The target is a UPF0033 domain-containing protein from an unclassified member of Candidatus Micrarchaeota, and the sequence used may represent a single domain of it.

Target sequence: MTSNHPKRFDYSIDLTGERCPDTFVYTRIKIDELLEEGNKGNVLRAIYDSVESWNNVFQTLTGEGLSVEKTTEKINSKDVWVLYITLSFPLPGNK

The site is largely helical. It includes target residues from Pro21 to Glu36 and from Asn56 to Glu64, together with loops carrying Glu18, Cys20, Phe89 and Pro90. The binder, a 92-residue minibinder, faces it mainly through helices 1 and 3.

Starting binder sequence: SARARRLRVYRIILRFMLRFIERKKADPSEAGIARARQDLIAELREIAEKFSRGALEDMEQLVEQYLELYGKEKHMGAFLRSMLELARELLN

Modelled complex:
């Protein structure tokens, strides 16, 4: 049995039950809160139960210039859609 | 700086979108949602009247992006269109 987490993350937010565009707004605000707390470069794991939300949030954040990875995972034998978001400021030229 | 200005505008717009979501959850009736939109746009107008022209251009550009992605959602779409109309009015 492997004991390793498949992906590293520092923070998590569970947005199951929420729908687009609310999922984007909640995700984005969490990112901003974590950045204000000094977490640039750390990773937020965001969990969705809607492929539409997952795709829309991914599209919006990558369009803003963030590094985002999409995965599917299992929680209680149920597939969930997950984003791993590297925390950075969203505007071009802001590193 | 221009980066700081763009970030400040971005955070203001995002905060208003969150407040709209919270108002919709508190009163999901059509009339309640319309009142929320009207109230929040009036508040945003007071803030945006103090924006520089560059900040208004940043607001317009950001809201146009969100409309492309979210404009088909009935209530958020209407809210974003009201934000865009405000930015364009103040730019003229």
């Amino acid at each position: 049995m492997t004991s390793n987490h498949p992906k590293r993350f520092d923070y998590s937010i569970d947005l199951t039950g929420e729908r687009c565009p609310d999922t984007f707004v909640y995700t984005r605000i969490k990112i901003d809160e974590l950045l204000e707390e000094g977490n640039k470069g750390n990773v937020l794991r965001a969990i969705y139960d809607s492929v539409e939300s997952w795709n829309n949030v991914f599209q919006t954040l990558t369009g803003e210039g963030l590094s985002v990875e999409k995965t599917t995972e299992k929680i209680n034998s149920k597939d969930v859609w997950v984003l791993y978001i590297t925390l950075s400021f969203p505007l071009p030229g802001n590193k | 700086s221009a980066r700081a200005r763009r970030l400040r505008v971005y955070r203001i717009i995002l905060r208003f979108m969150l407040r709209f979501i919270e108002r919709k959850k508190a009163d999901p009736s059509e009339a309640g949602i319309a009142r929320a939109r009207q109230d929040l746009i009036a508040e945003l107008r007071e803030i945006a009247e103090k924006f520089s022209r560059g900040a208004l251009e940043d607001m317009e550009q950001l809201v146009e992006q969100y409309l492309e992605l979210y404009g088909k959602e009935k209530h958020m779409g209407a809210f974003l269109r009201s934000m865009l109309e405000l930015a364009r009015e103040l730019l003229n």

Each design in this ranked series is compared with the running best, initially the starting sequence. All structures and changes in binding are computed predictions, and none has been confirmed by measurement.

## Design 1: Gln65 to Phe

The Gln65 to Phe mutant is predicted to bind about as well as the starting design. On binder helix 3, Gln65 has no stable contact, whereas Phe lies against target Thr60, Gly63 and Glu64. The added contact brings no evident benefit, and the mutation is not kept.

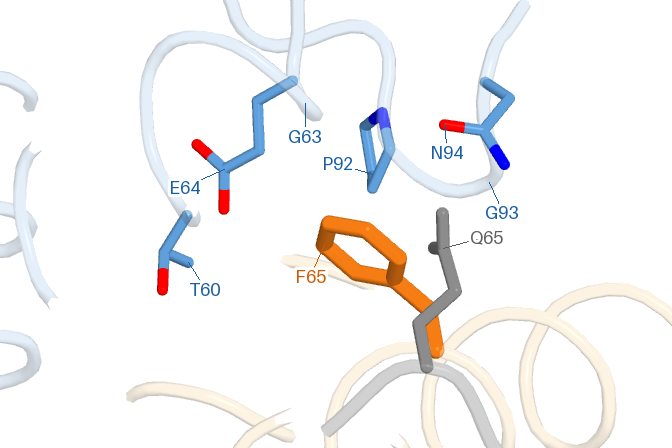
Gln65 to Phe, with the old side chain in gray, the new in orange, and target residues including Thr60, Gly63 and Glu64 in blue. Throughout, dashed lines are the polar contacts of just the one model drawn; the description keeps to bonds found in a majority of the models.

## Design 2: Ile21 to Arg

For Ile21 to Arg, the computed verdict is a severely impaired binder. Ile21, on helix 1, rests against target Asp22 and Val25, and the mutant cannot be placed reliably on the target. A long, charged side chain probably suits this hydrophobic contact poorly, despite the nearby acid. Ile21 stays.

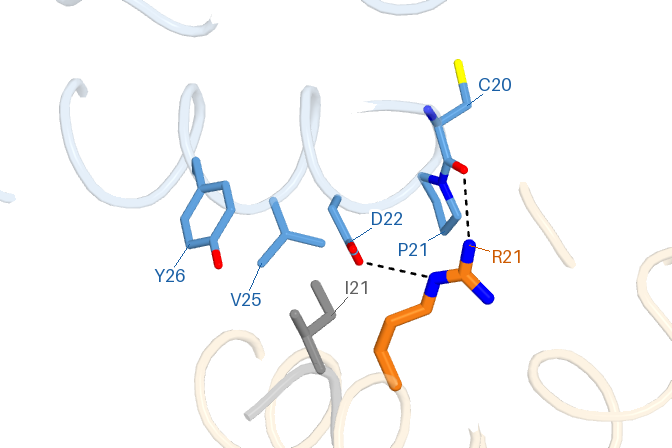
Ile21 to Arg, with target Cys20, Pro21, Asp22, Val25 and Tyr26.

## Design 3: Leu14 to Met

With Leu14 to Met, predicted binding holds steady. This helix 1 position keeps target Val25 and Arg28 as partners and exchanges Ile29 for Phe24. The patch appears to accept either hydrophobic side chain, and Leu14 is retained.

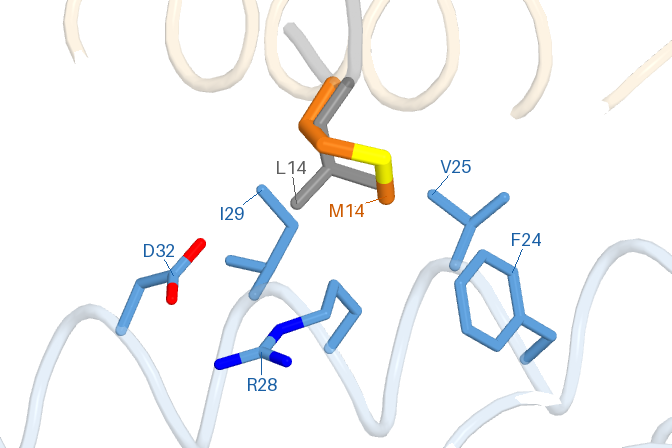
Leu14 to Met, with target Phe24, Val25, Arg28 and Ile29.

## Design 4: Tyr70 to Gln and Glu73 to Phe

The modelled interface with Tyr70 to Gln and Glu73 to Phe is likely better than that of the running best. On helix 3, Tyr70 touches target Cys20, Pro21, Phe24 and Asn56 and hydrogen-bonds to Thr60. Gln keeps the Phe24 contact and hydrogen-bonds to both Asn56 and Thr60. In the following binder loop, Glu73 meets only target Pro21, while Phe also covers Cys20.

The pair plausibly divides the work, with an amide serving the polar residues and a ring the nonpolar patch, although neither mutation can be credited alone. Both enter the running best.

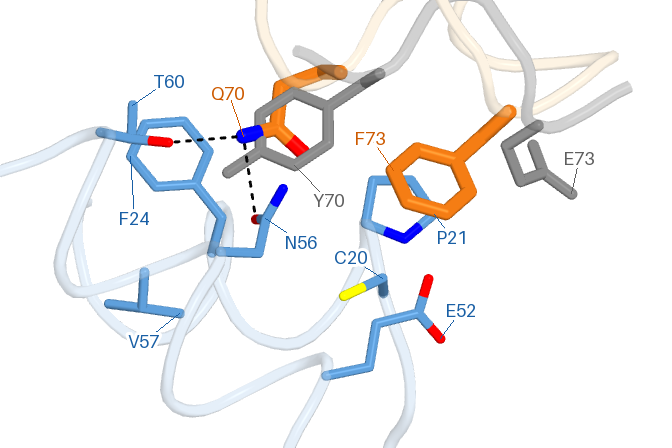
Tyr70 to Gln and Glu73 to Phe, with target Cys20, Pro21, Phe24, Asn56 and Thr60.

## Design 5: Arg3 to Leu

The Arg3 to Leu mutant looks neutral in the prediction. Arg3, early in helix 1, sits near the similarly charged target Lys40, whereas Leu just grazes target Pro90 and Pro92. Any repulsion relieved seems minor, and Arg3 remains.

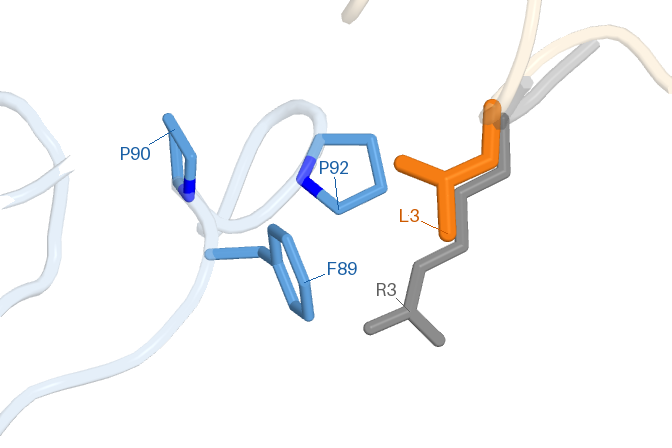
Arg3 to Leu, with target Phe89, Pro90 and Pro92.

## Design 6: Arg3 to Phe and Ile21 to Asn

For Arg3 to Phe with Ile21 to Asn, the predicted verdict is a far weaker binder. No dependable bound arrangement emerges, so the new contacts are unknown. Losing the fit of Ile21 against target Asp22 and Val25 is the likelier cause, given design 2 and the tolerance of Leu at position 3, but Phe3 may contribute. Both mutations are dropped.

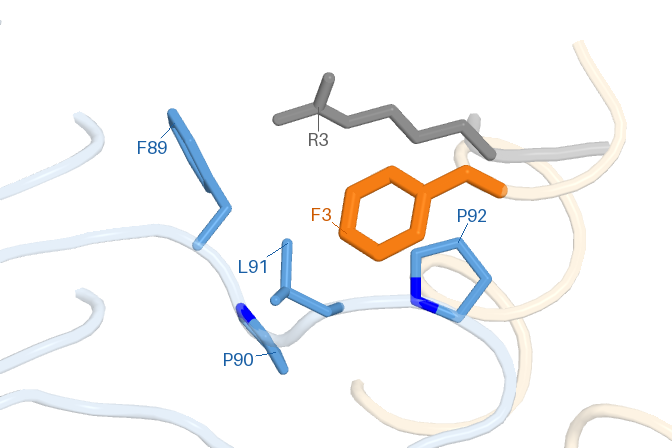
Arg3 to Phe, with the variant laid onto the earlier design's pose beside target Phe89, Pro90, Leu91 and Pro92.

## Design 7: Gln65 to Phe

When Gln65 to Phe is applied to design 4, computed binding is essentially unchanged. Gln65 here brushes target Gly63 and Glu64, and Phe engages both, along with Thr60 and Pro92. A broader contact again gives no advantage, and the running best stands.

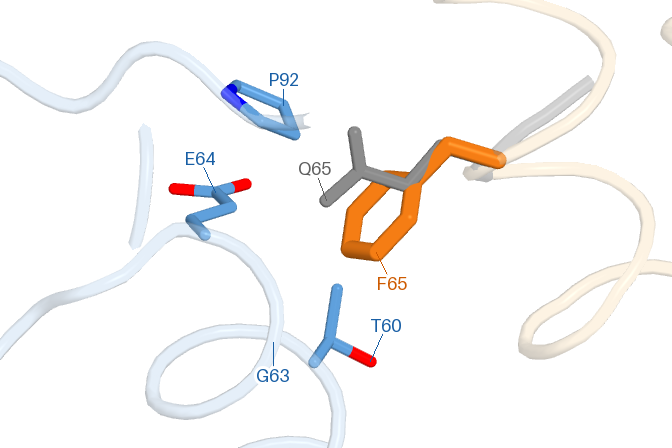
Gln65 to Phe, with target Thr60, Gly63, Glu64 and Pro92.

## Design 8: Met17 to Val

The modelled interface with Met17 to Val is likely worse than that of the running best. Both side chains reach target Val25 from helix 1, so the contacts do not explain the loss. The shorter, branched Val may fill the space less well or destabilize the helix. Met17 is kept.

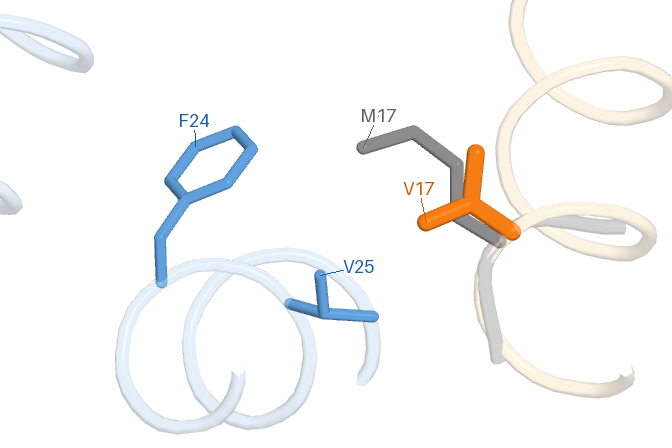
Met17 to Val, with target Phe24 and Val25.

## Design 9: Gln65 to Tyr

The Gln65 to Tyr mutant looks no better or worse in predicted binding. Where Gln only skims the surface, Tyr settles against target Thr60, Gly63 and Glu64 and hydrogen-bonds to the backbone of Thr60 and Glu64. These bonds may merely replace ones made with water. The mutation is not adopted.

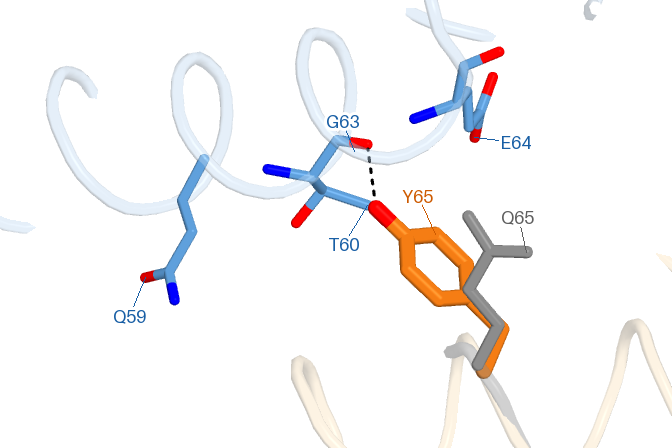
Gln65 to Tyr, with target Gln59, Thr60, Gly63 and Glu64.

## Design 10: Tyr10 to Leu

For Tyr10 to Leu, the computed verdict is an improved binder. Tyr10, on helix 1, lies against target Arg28 and Pro90 and hydrogen-bonds to Arg28, while Leu scarcely reaches either. The contacts therefore do not account for the gain. Leu may favor the helix or avoid the cost of confining a bulky, polar ring. This design becomes the running best.

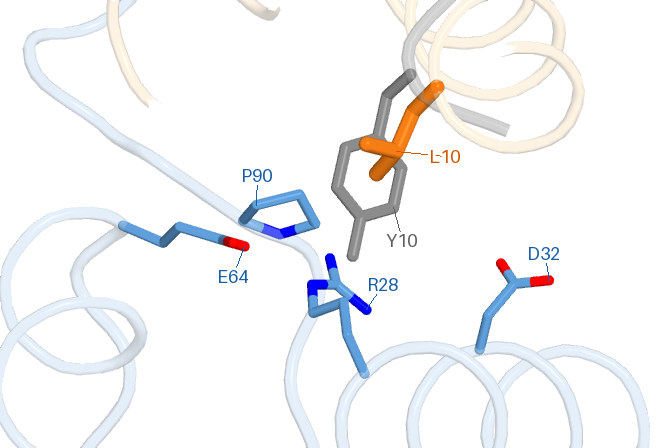
Tyr10 to Leu, with target Arg28, Asp32, Glu64 and Pro90.

## Design 11: Leu69 to His

With Leu69 to His, expected binding stays level. Either residue on helix 3 meets target Gln59 and Thr60, and the hydrogen bond to target Asn56 persists through the binder's backbone. This may explain the tolerance, and Leu69 stays.

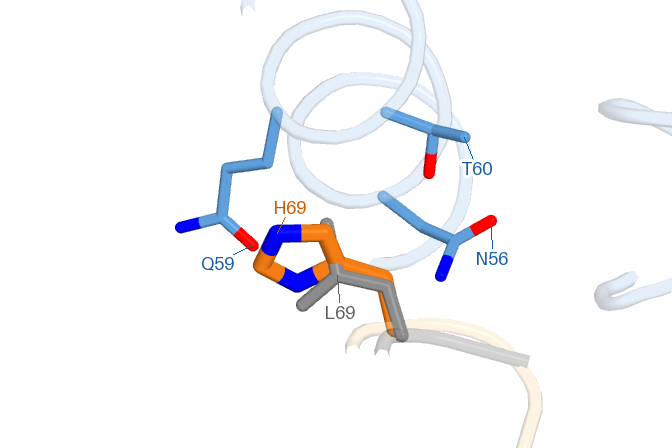
Leu69 to His, with target Asn56, Gln59 and Thr60.

## Design 12: Leu62 to Ile

The predicted interface with Leu62 to Ile is likely equal to that of the running best. Neither side chain at this helix 3 position contacts the target consistently, so a conservative exchange plausibly matters little. It is not carried forward.

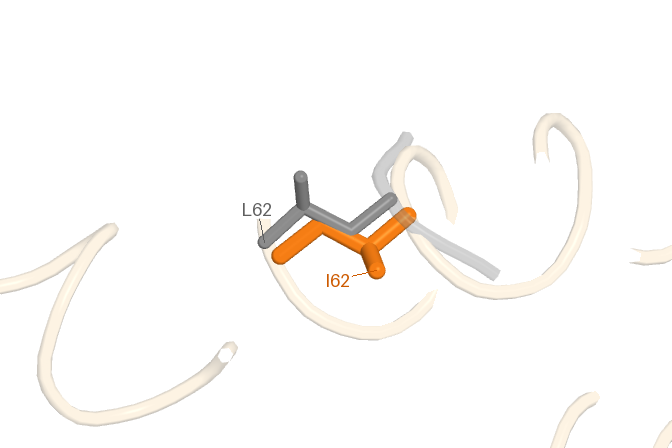
Leu62 to Ile, with no target residue close enough to be drawn.

## Design 13: Arg11 to Ala and Lys25 to Met

The mutant combining Arg11 to Ala and Lys25 to Met looks like a large step backward in predicted binding. On helix 1, Arg11 forms salt bridges with target Asp32 and Glu36, while Lys25 pairs with target Glu18 and hydrogen-bonds to Tyr26. Neither replacement holds a lasting contact. The binder shifts, and its Leu7, Leu18 and Tyr66 lose contact with target Pro90, Ile29 and Thr60, respectively.

The two charges, four turns apart, probably keep the helix in register, though their separate contributions are unresolved. Both are retained.

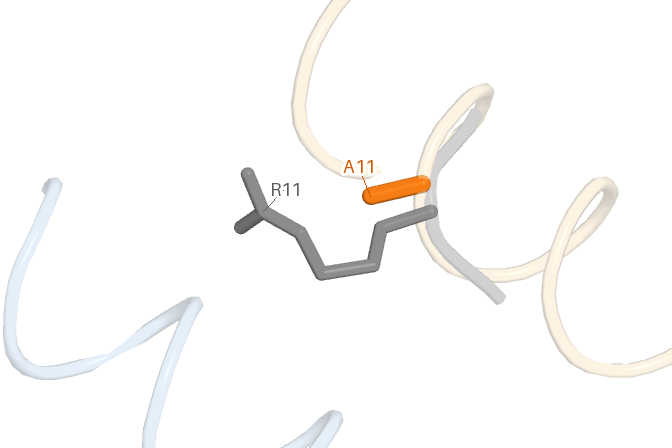
Arg11 to Ala, with the old binder laid onto the new pose and no target residue near enough to be drawn.

## Design 14: Gln65 to Phe and Phe73 to Glu

For Gln65 to Phe with Phe73 to Glu, the predicted verdict is an equivalent binder. Phe65 turns a glancing contact into packing against target Thr60, Gly63, Glu64 and Pro92, while Glu73 keeps target Pro21 but loses Cys20. The result hints that Gln70 matters more than Phe73 in design 4, although Phe65 could be masking a loss. Neither mutation is kept.

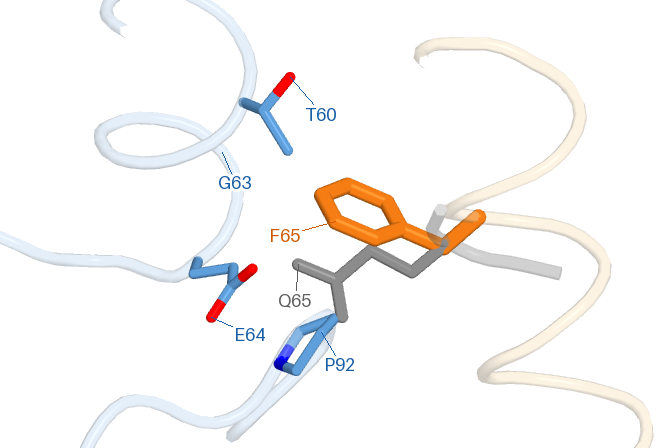
Gln65 to Phe, with target Thr60, Gly63, Glu64 and Pro92.

## Design 15: Leu7 to Phe

With Leu7 to Phe, modelled binding holds steady. Both residues on helix 1 lean on target Phe89 and Pro90, although the mutant loses the salt bridge from binder Arg11 to target Asp32. Leu seems sufficient for this nonpolar patch and remains in place.

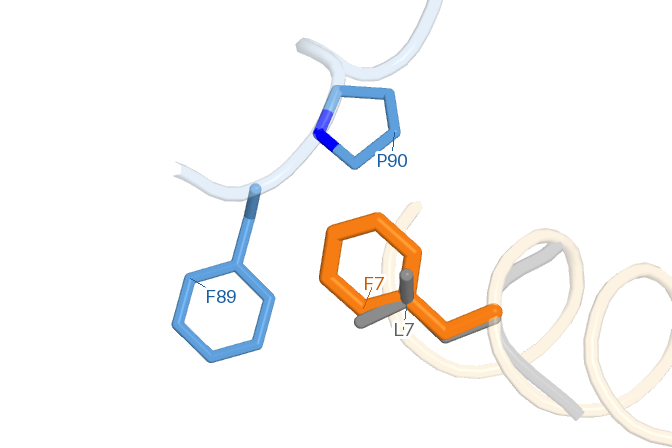
Leu7 to Phe, with target Phe89 and Pro90.

## Design 16: Tyr66 to Leu

The computed interface with Tyr66 to Leu is likely worse than that of the running best. From helix 3, Tyr66 spans target Phe24, Thr60 and Glu64 and hydrogen-bonds to Glu64, whereas Leu reaches only Phe24. The loss probably reflects the missing ring, the missing hydroxyl or both. Tyr66 is kept.

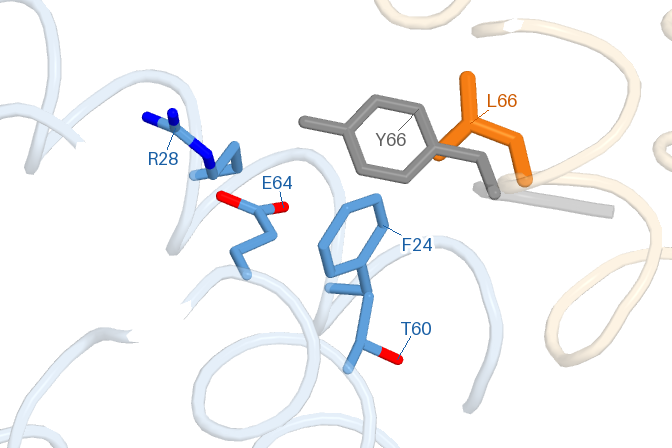
Tyr66 to Leu, with target Phe24, Arg28, Thr60 and Glu64.

## The overall best and the target's preferences

The overall best is design 10, which carries Tyr10 to Leu, Tyr70 to Gln and Glu73 to Phe. Its interface is confidently modelled, and it is predicted to bind far better than the starting design.

Final binder sequence: SARARRLRVLRIILRFMLRFIERKKADPSEAGIARARQDLIAELREIAEKFSRGALEDMEQLVEQYLELQGKFKHMGAFLRSMLELARELLN

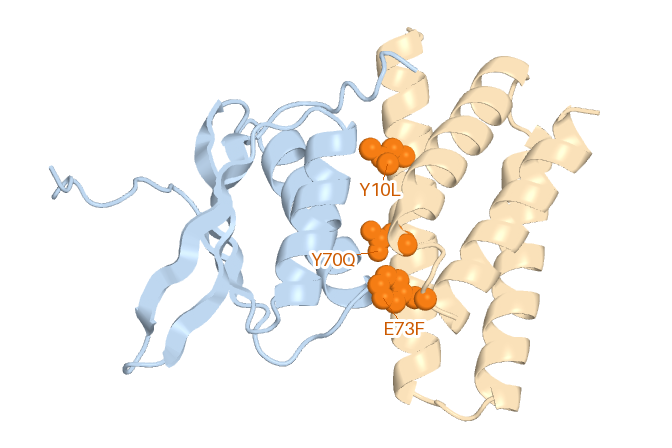
The whole final complex, with the target in pale blue, the binder in pale orange and the side chains that differ from the start as orange spheres.

On binder helix 1, the predictions favor a hydrophobic stripe of Leu14, Met17, Leu18 and Ile21 against the target surface around Val25 and Ile29. Arg11 and Lys25 flank it with positive charges that meet the target's acids, and Leu7 covers target Phe89 and Pro90. Leu is preferred to Tyr at position 10, despite making less contact. On helix 3, the predictions favor Tyr66 spanning target Phe24 and Glu64, and Gln70 bonding to target Asn56 and Thr60. The accompanying loop residue Phe73 has a less certain role.

The changes predicted to be harmful are a charged or, probably, polar residue at binder position 21, Val at 17, Leu at 66, and joint removal of the charges at 11 and 25. Positions 3, 7, 14, 62, 65 and 69 tolerate the single mutations examined, and position 65 shows that more contact need not mean stronger predicted binding.